Designing a minibinder against a Sphingomonas OmpR/PhoB-type domain

The target is an OmpR/PhoB-type domain-containing protein from Sphingomonas, and the sequence used here may be just one domain of it.

Target sequence: MHIATPFTRIEIPRLAVLRRGALTVDFEPLQLWLGRAPLRLSPLEAALMLLLVRRGRATWAEVDQVLRDGASSASIRDVIVYRIRGKFRAVGGADPIETVRGWGLKLRVPPDERDSTSLWIGDRRPFR

The binder is a minibinder of 69 residues with this starting sequence: SYEDLERFAAVIKEDPEVYAKLRSRGAELNLEKSGTIKVYIDGKVIASGPKNQHQALLAQVKRWFEENQ

Structure prediction before any mutation:
Amino acid sequence: MHIATPFTRIEIPRLAVLRRGALTVDFEPLQLWLGRAPLRLSPLEAALMLLLVRRGRATWAEVDQVLRDGASSASIRDVIVYRIRGKFRAVGGADPIETVRGWGLKLRVPPDERDSTSLWIGDRRPFR
Amino acid sequence: SYEDLERFAAVIKEDPEVYAKLRSRGAELNLEKSGTIKVYIDGKVIASGPKNQHQALLAQVKRWFEENQ
Repeated sequence: MHIATPFTRIEIPRLAVLRRGALTVDFEPLQLWLGRAPLRLSPLEAALMLLLVRRGRATWAEVDQVLRDGASSASIRDVIVYRIRGKFRAVGGADPIETVRGWGLKLRVPPDERDSTSLWIGDRRPFR
Repeated sequence: SYEDLERFAAVIKEDPEVYAKLRSRGAELNLEKSGTIKVYIDGKVIASGPKNQHQALLAQVKRWFEENQ
């Protein structure tokens, strides 16, 4: 099983927002936020974060599928993860990713107070 | 996981009238660690139940709209 492309054709209303703790994902346009601060992620960085937010964790095979370079090299994975970590740090955020050697990546973003995940359905944006 | 919310959202989308009403009002689908889905409109829970009981959740949403026209 692999994650679909991040730009799957959508016939569905455009305002879906994912939330995991302080991390939110807007889909139109694709933008990740930590609290009120925008995360200026590249398309590949955003796709990897979206995979982790959707699944909580991902094997290296799943990660490689998202990166779509055909290159399974550890250096490409390391570069993308390094950049994500730097961008979270730049807005005061903690490291969002746990590397599990020999297996893959886990999301390390703490849940909200209720330890829950949310999906917004609406024609207007939710209050941020 | 978020995929559980996506599965319920797909069920909602198969009922276009309910989906349009939810979009018009703005709704939050919330999945708790316990496996309970809650649907919020304006901060109020309008439906609640196990994540795999999609039709029961949908029925609660439909009833809420019938009562809150």

The site centers on a target strand running from Thr117 to Ile121, flanked by loops that carry Arg114 to Ser116 and Gly122 to Pro126. Nearby lie the target's Ile10 to Pro13, a strand segment from Val17 to Arg19, and the helical Arg54. The binder's first strand pairs with the central target strand through backbone hydrogen bonds from Ala27, Leu29 and Leu31, and its first two helices rest on the surrounding surface.

All structures here are computed rather than measured, as is every judgment that an edit strengthens, weakens or maintains binding. Each mutant is made from, and compared with, the best design so far, called the working design. Edits always name binder positions.

We begin with p.Lys33Arg, in the loop after the binder's first strand, where lysine only grazes the target's Asp115. This mutant is predicted to behave as a binder equivalent to the working design, so it is set aside. Arginine packs against Asp115 and forms a salt bridge and a backbone hydrogen bond with it, while the binder's Glu28 gains contact with the target's Trp120. A charge pair on a loop may earn little because both partners are already well served by water.

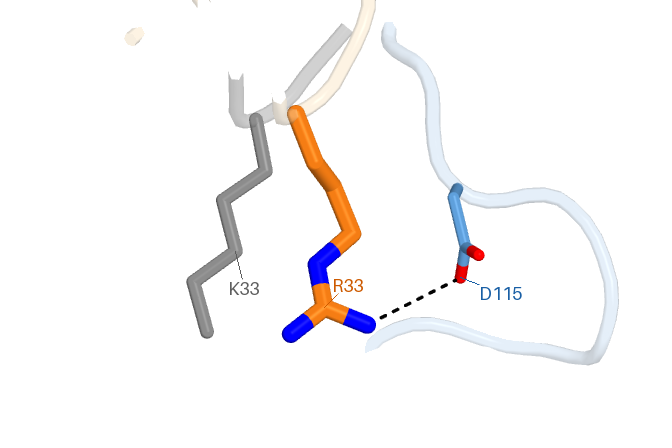
Edit p.Lys33Arg beside the target's Asp115, with the old side chain gray, the new one orange and target residues blue. Throughout, dashed lines are the polar contacts of just the one model drawn; the discussion ignores those that don't recur across predictions.

The edit p.Gly26Leu falls in the loop leading into that strand, where glycine lightly brushes the target's Trp120, Ile121 and Gly122. In the model, it renders the binder less sticky toward the target, and it is dropped. The mutant cannot be placed reliably, so there are no new contacts to read. Glycine may allow a backbone turn, or a close approach, that leucine cannot manage.

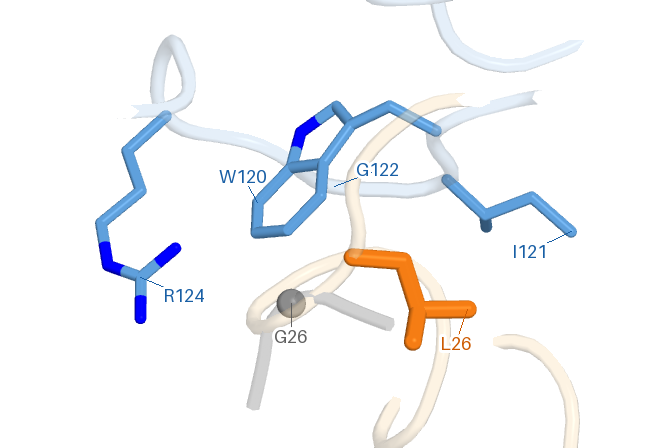
Edit p.Gly26Leu, laid onto the earlier design's pose, with the target's Trp120, Ile121, Gly122 and Arg124.

In the first helix, p.Glu3Arg reverses the charge of a glutamate that packs against the target's Arg55 and forms a salt bridge with it. The takeaway is that predicted binding holds steady, and the working design stays as it is. The new arginine puts a positive charge near Arg55. Since trading attraction for repulsion makes so little difference, the original salt bridge probably contributes little.

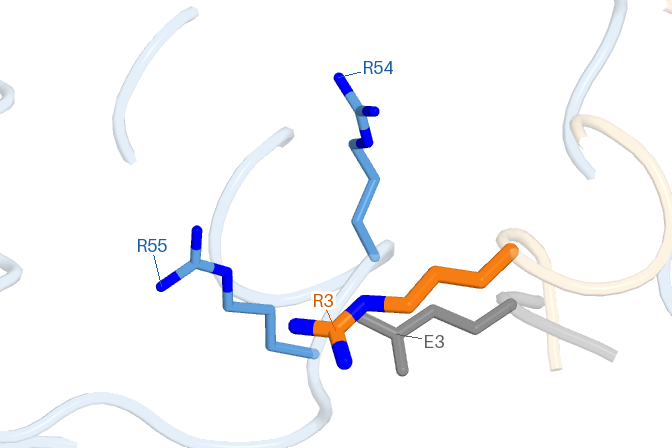
Edit p.Glu3Arg with the target's Arg54 and Arg55.

At the end of the first strand, p.Glu32Trp replaces a glutamate in faint contact with the target's Arg114, Asp115 and Ser116. Computed binding with this edit holds, and it is not adopted. Tryptophan packs against Arg114, a common partner for aromatic rings, but the spot may be too exposed for that to count.

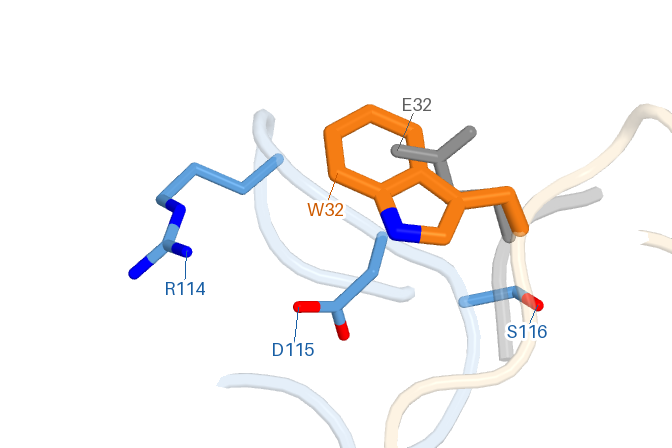
Edit p.Glu32Trp with the target's Arg114, Asp115 and Ser116.

The mutant p.Lys13Val + p.Leu29Phe changes two regions. Lys13, in the first helix, just reaches the target's Ile12, while Leu29, in the first strand, makes a backbone hydrogen bond to the target's Leu119 and packs on Leu119 and Ile121. With both edits in place, modelled binding is about the same as for the working design, and neither is kept. Valine skims the target's Pro13, phenylalanine reproduces the leucine's contacts, and the binder's Ala10 now meets the target's Ile10. Position 29 seems to accept either hydrophobic side chain, although opposing effects could cancel in a double mutant.

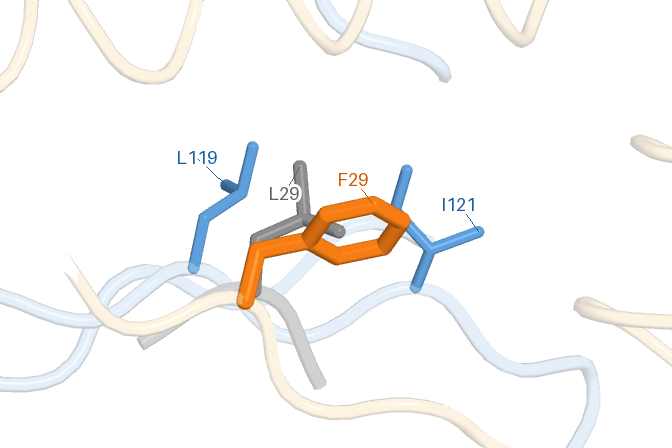
Edit p.Leu29Phe with the target's Leu119 and Ile121.

In p.Arg25Ile + p.Glu32Leu, the second helix loses an arginine with no consistent target contact, and the first strand loses the glutamate that grazes the target's Arg114 to Ser116. Given this pair, the model would expect unaltered binding, so the working design stands. Isoleucine finds no steady partner, and leucine only brushes Ser116. Hydrophobic side chains presumably offer little when they have nothing to bury themselves against.

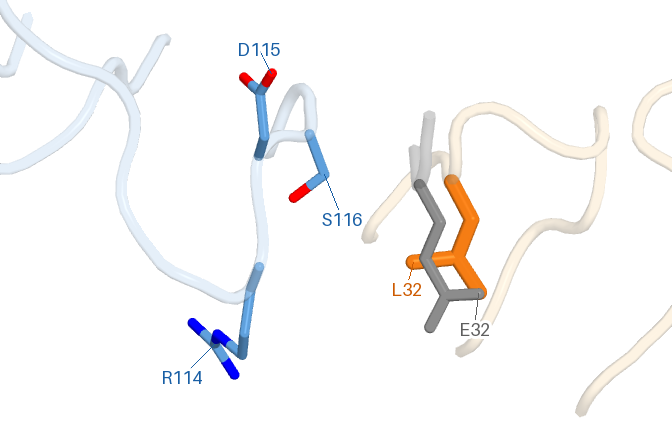
Edit p.Glu32Leu with the target's Arg114, Asp115 and Ser116.

Next comes p.Glu28Trp, within the first strand. The glutamate forms a salt bridge with the target's Arg19, and both hydrogen-bonds to and packs against Ser118. This mutant behaves as an improved binder in the prediction and becomes the working design. Tryptophan spreads across the target's Val17, Arg19, Ser118, Leu119, Trp120 and Pro126, and the binder's Arg23 gains packing on Gly122. The broad ring likely shields enough nonpolar surface from water to outweigh the lost polar bonds.

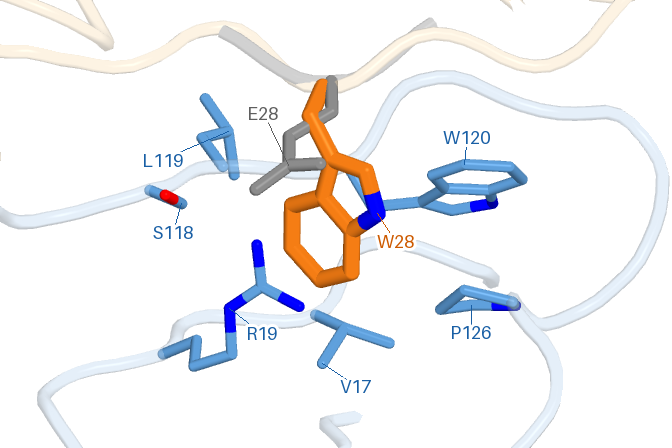
Edit p.Glu28Trp with the target's Val17, Arg19, Ser118, Leu119, Trp120 and Pro126.

Back in the first helix, p.Ala9Leu enlarges an alanine that makes only slight contact with the target's Leu119. The edit is expected to make the binder stickier toward the target, and it is carried forward. Leucine packs on the target's Ile121. The binder's Leu22 now does so too, while its Tyr19 loses that contact. The longer side chain probably fills spare room and lets a hydrophobic cluster settle around Ile121.

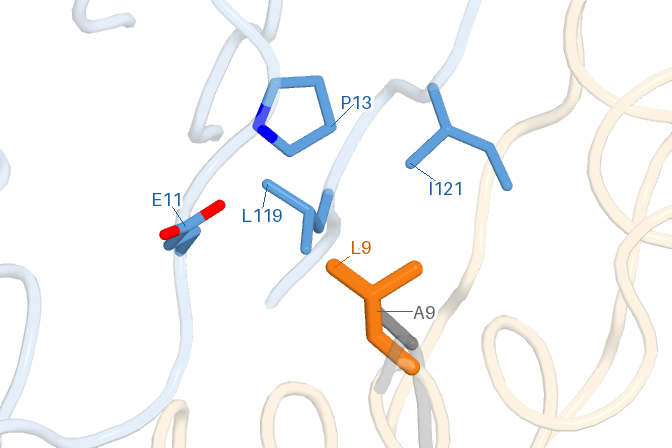
Edit p.Ala9Leu with the target's Glu11, Pro13, Leu119 and Ile121.

The mutant p.Ser24Asp + p.Trp28Glu replaces a second-helix serine that grazes the target's Asp123, along with the tryptophan covering the patch from Val17 and Arg19 across to Trp120 and Pro126. Here the predicted result is that binding deteriorates sharply, and both edits are discarded. Aspartate has no stable contact. Glutamate forms a salt bridge with the target's Arg114, hydrogen-bonds to Ser118 and packs on Ser118 and Trp120, while the binder's Leu9, Tyr19 and Arg23 shift their packing. Uncovering the patch is the likely cost, but this pair alone cannot separate the two edits.

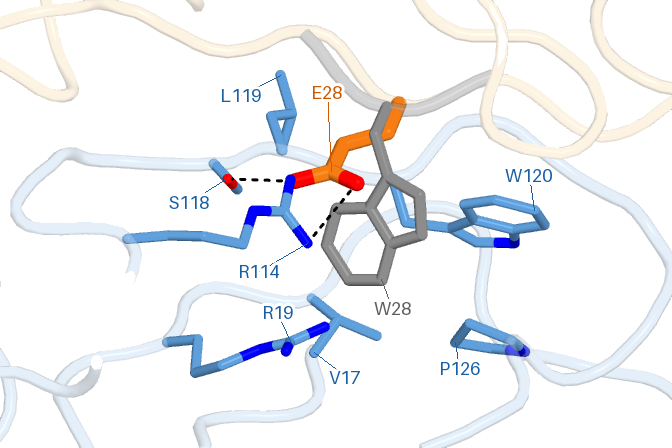
Edit p.Trp28Glu with the target's Val17, Arg19, Arg114, Ser118, Leu119, Trp120 and Pro126.

The pair p.Glu3Phe + p.Gly49Ala changes the first-helix glutamate that bridges to the target's Arg55, and a third-strand glycine with no steady target contact. Predicted binding improves, and both edits join the working design. Phenylalanine packs on the target's Arg54, while alanine stays clear of the interface. The ring may benefit from lying against the arginine, or the alanine may steady the binder's fold. Neither edit is tested alone, so the credit cannot be assigned.

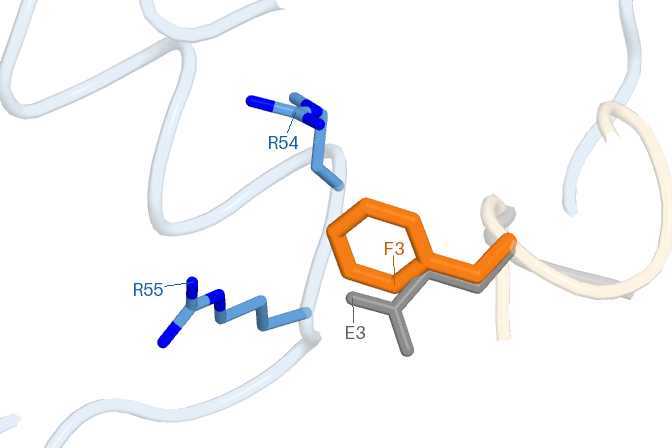
Edit p.Glu3Phe with the target's Arg54 and Arg55.

In the second helix, p.Arg23Leu replaces an arginine that packs on the target's Gly122 and holds Asp123 by a salt bridge and a backbone hydrogen bond. With leucine in place, computed binding is stronger than for the working design, and the edit is kept. The salt bridge goes and the backbone bond survives, while leucine packs on the target's Pro13, Ile121 and Gly122. Extending the hydrophobic cluster around Ile121 appears to be worth more than the charge pair.

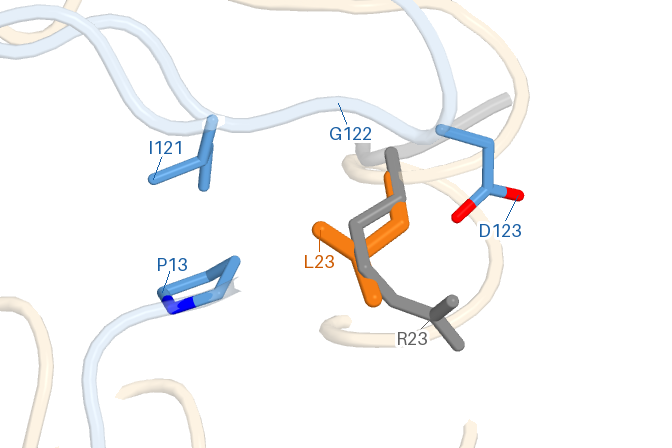
Edit p.Arg23Leu with the target's Pro13, Ile121, Gly122 and Asp123.

The edit p.Lys33Gln returns to the loop lysine, which in the current working design packs on the target's Asp115 and forms a salt bridge with it. Given glutamine, the model would expect no real change in binding, so lysine stays. Glutamine keeps the packing and substitutes a hydrogen bond for the salt bridge, suggesting that a positive charge is dispensable here.

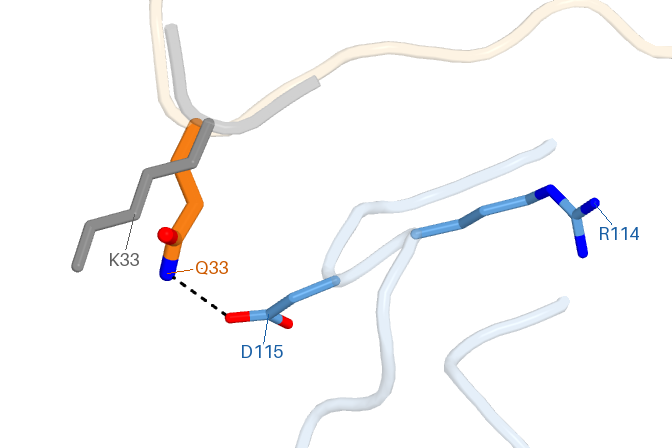
Edit p.Lys33Gln with the target's Arg114 and Asp115.

With p.Trp28Tyr, another aromatic takes the place of the strand tryptophan lying on the target's Val17, Arg19, Ser118, Leu119, Trp120 and Pro126. The mutant is modelled as a severely compromised binder and is rejected. Tyrosine hydrogen-bonds to Arg19 and retains much of the packing, but misses Val17 and Leu119. The binder's Leu29 also loses the target's Ile121, and its Lys33 loses the salt bridge to Asp115. Being aromatic is apparently not enough, and the size and shape of tryptophan's double ring probably help seat the whole strand.

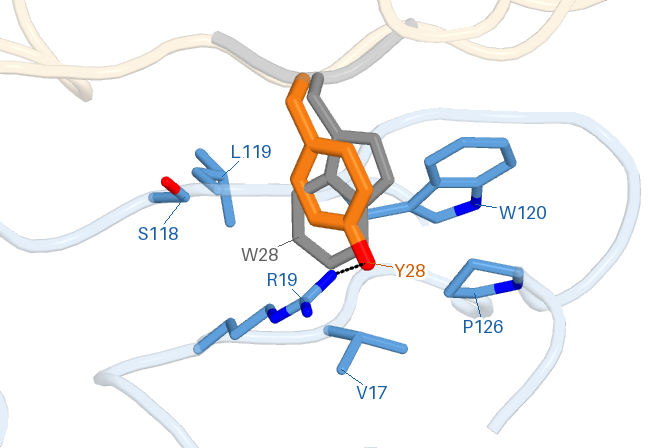
Edit p.Trp28Tyr with the target's Val17, Arg19, Ser118, Leu119, Trp120 and Pro126.

Further along that strand, p.Leu31Asn alters a leucine whose backbone hydrogen-bonds to the target's Thr117. It leaves the binder far less sticky toward the target in the prediction, and leucine is retained. No trustworthy arrangement of the complex emerges. The earlier contact does not explain this, since asparagine could make the same backbone bond. Perhaps leucine supports the binder's own core, or asparagine, which is less suited to strands, unsettles the pairing.

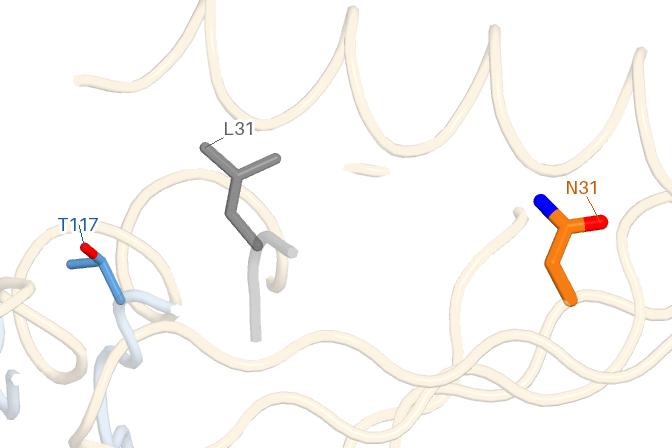
Edit p.Leu31Asn, laid onto the earlier design's pose, with the target's Thr117.

The edit p.Trp28Glu, now on its own, restores the starting residue where tryptophan spans the target's Val17, Arg19, Ser118 to Trp120, and Pro126. Predicted binding worsens greatly, so tryptophan remains. Glutamate keeps a hydrogen bond and packing with Ser118 but sits near the like charge of the target's Asp112. The binder's Arg25 loses a backbone hydrogen bond to the target's Arg124, and its Leu29 loses contact with Ile121. This edit therefore suffices for a large loss without p.Ser24Asp, most likely because it uncovers the patch.

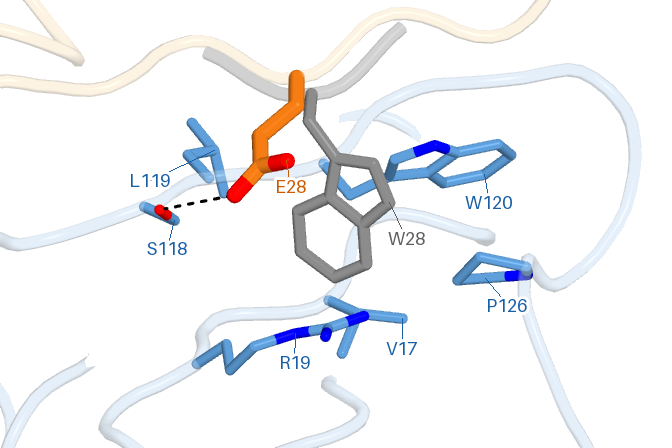
Edit p.Trp28Glu with the target's Val17, Arg19, Ser118, Leu119, Trp120 and Pro126.

The edit p.Lys33Ile puts a branched hydrophobic side chain in place of the loop lysine that packs and pairs with the target's Asp115. Modelled binding is about the same as for the working design, which goes unchanged. Isoleucine only skims the target's Arg114 and Asp115. Since arginine, glutamine and isoleucine all fare much like lysine, this position seems to bear little of the load.

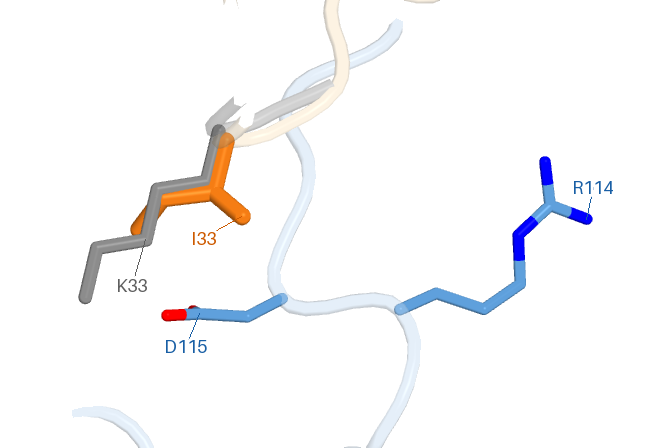
Edit p.Lys33Ile with the target's Arg114 and Asp115.

The best design overall carries p.Glu3Phe + p.Ala9Leu + p.Arg23Leu + p.Glu28Trp + p.Gly49Ala. It is predicted to bind far better than the starting design, and its interface is modelled with confidence.

Final sequence: SYFDLERFLAVIKEDPEVYAKLLSRGAWLNLEKSGTIKVYIDGKVIASAPKNQHQALLAQVKRWFEENQ

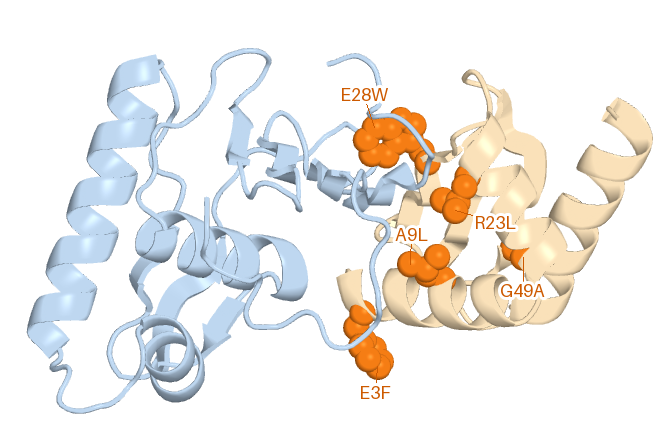
The whole final complex, with the target pale blue, the binder pale orange and the side chains that differ from the start as orange spheres.

For this target, the predictions favor a paired strand with hydrophobic packing on both sides. The backbones of the binder's Ala27, Leu29 and Leu31 pair with the target's Ile121, Leu119 and Thr117. Binder position 28 wants tryptophan to cover the patch around the target's Val17, Arg19 and Trp120. Positions 9 and 23 favor leucine against the target's Ile121, and position 29 appears to take leucine or phenylalanine. The binder's Tyr2, Leu5, Glu6 and Asn30 also hold contacts from start to finish, though none is tested. Phe3 and Ala49 are supported only as a pair, and Phe3 is not among the final model's steady contacts.

The predictions argue against tyrosine or glutamate at binder position 28, leucine in place of Gly26, and asparagine in place of Leu31. Positions 32 and 33 tolerate varied side chains with no expected gain. Above all, the models discourage preserving a salt bridge at the expense of a hydrophobic side chain that fits the target's surface well.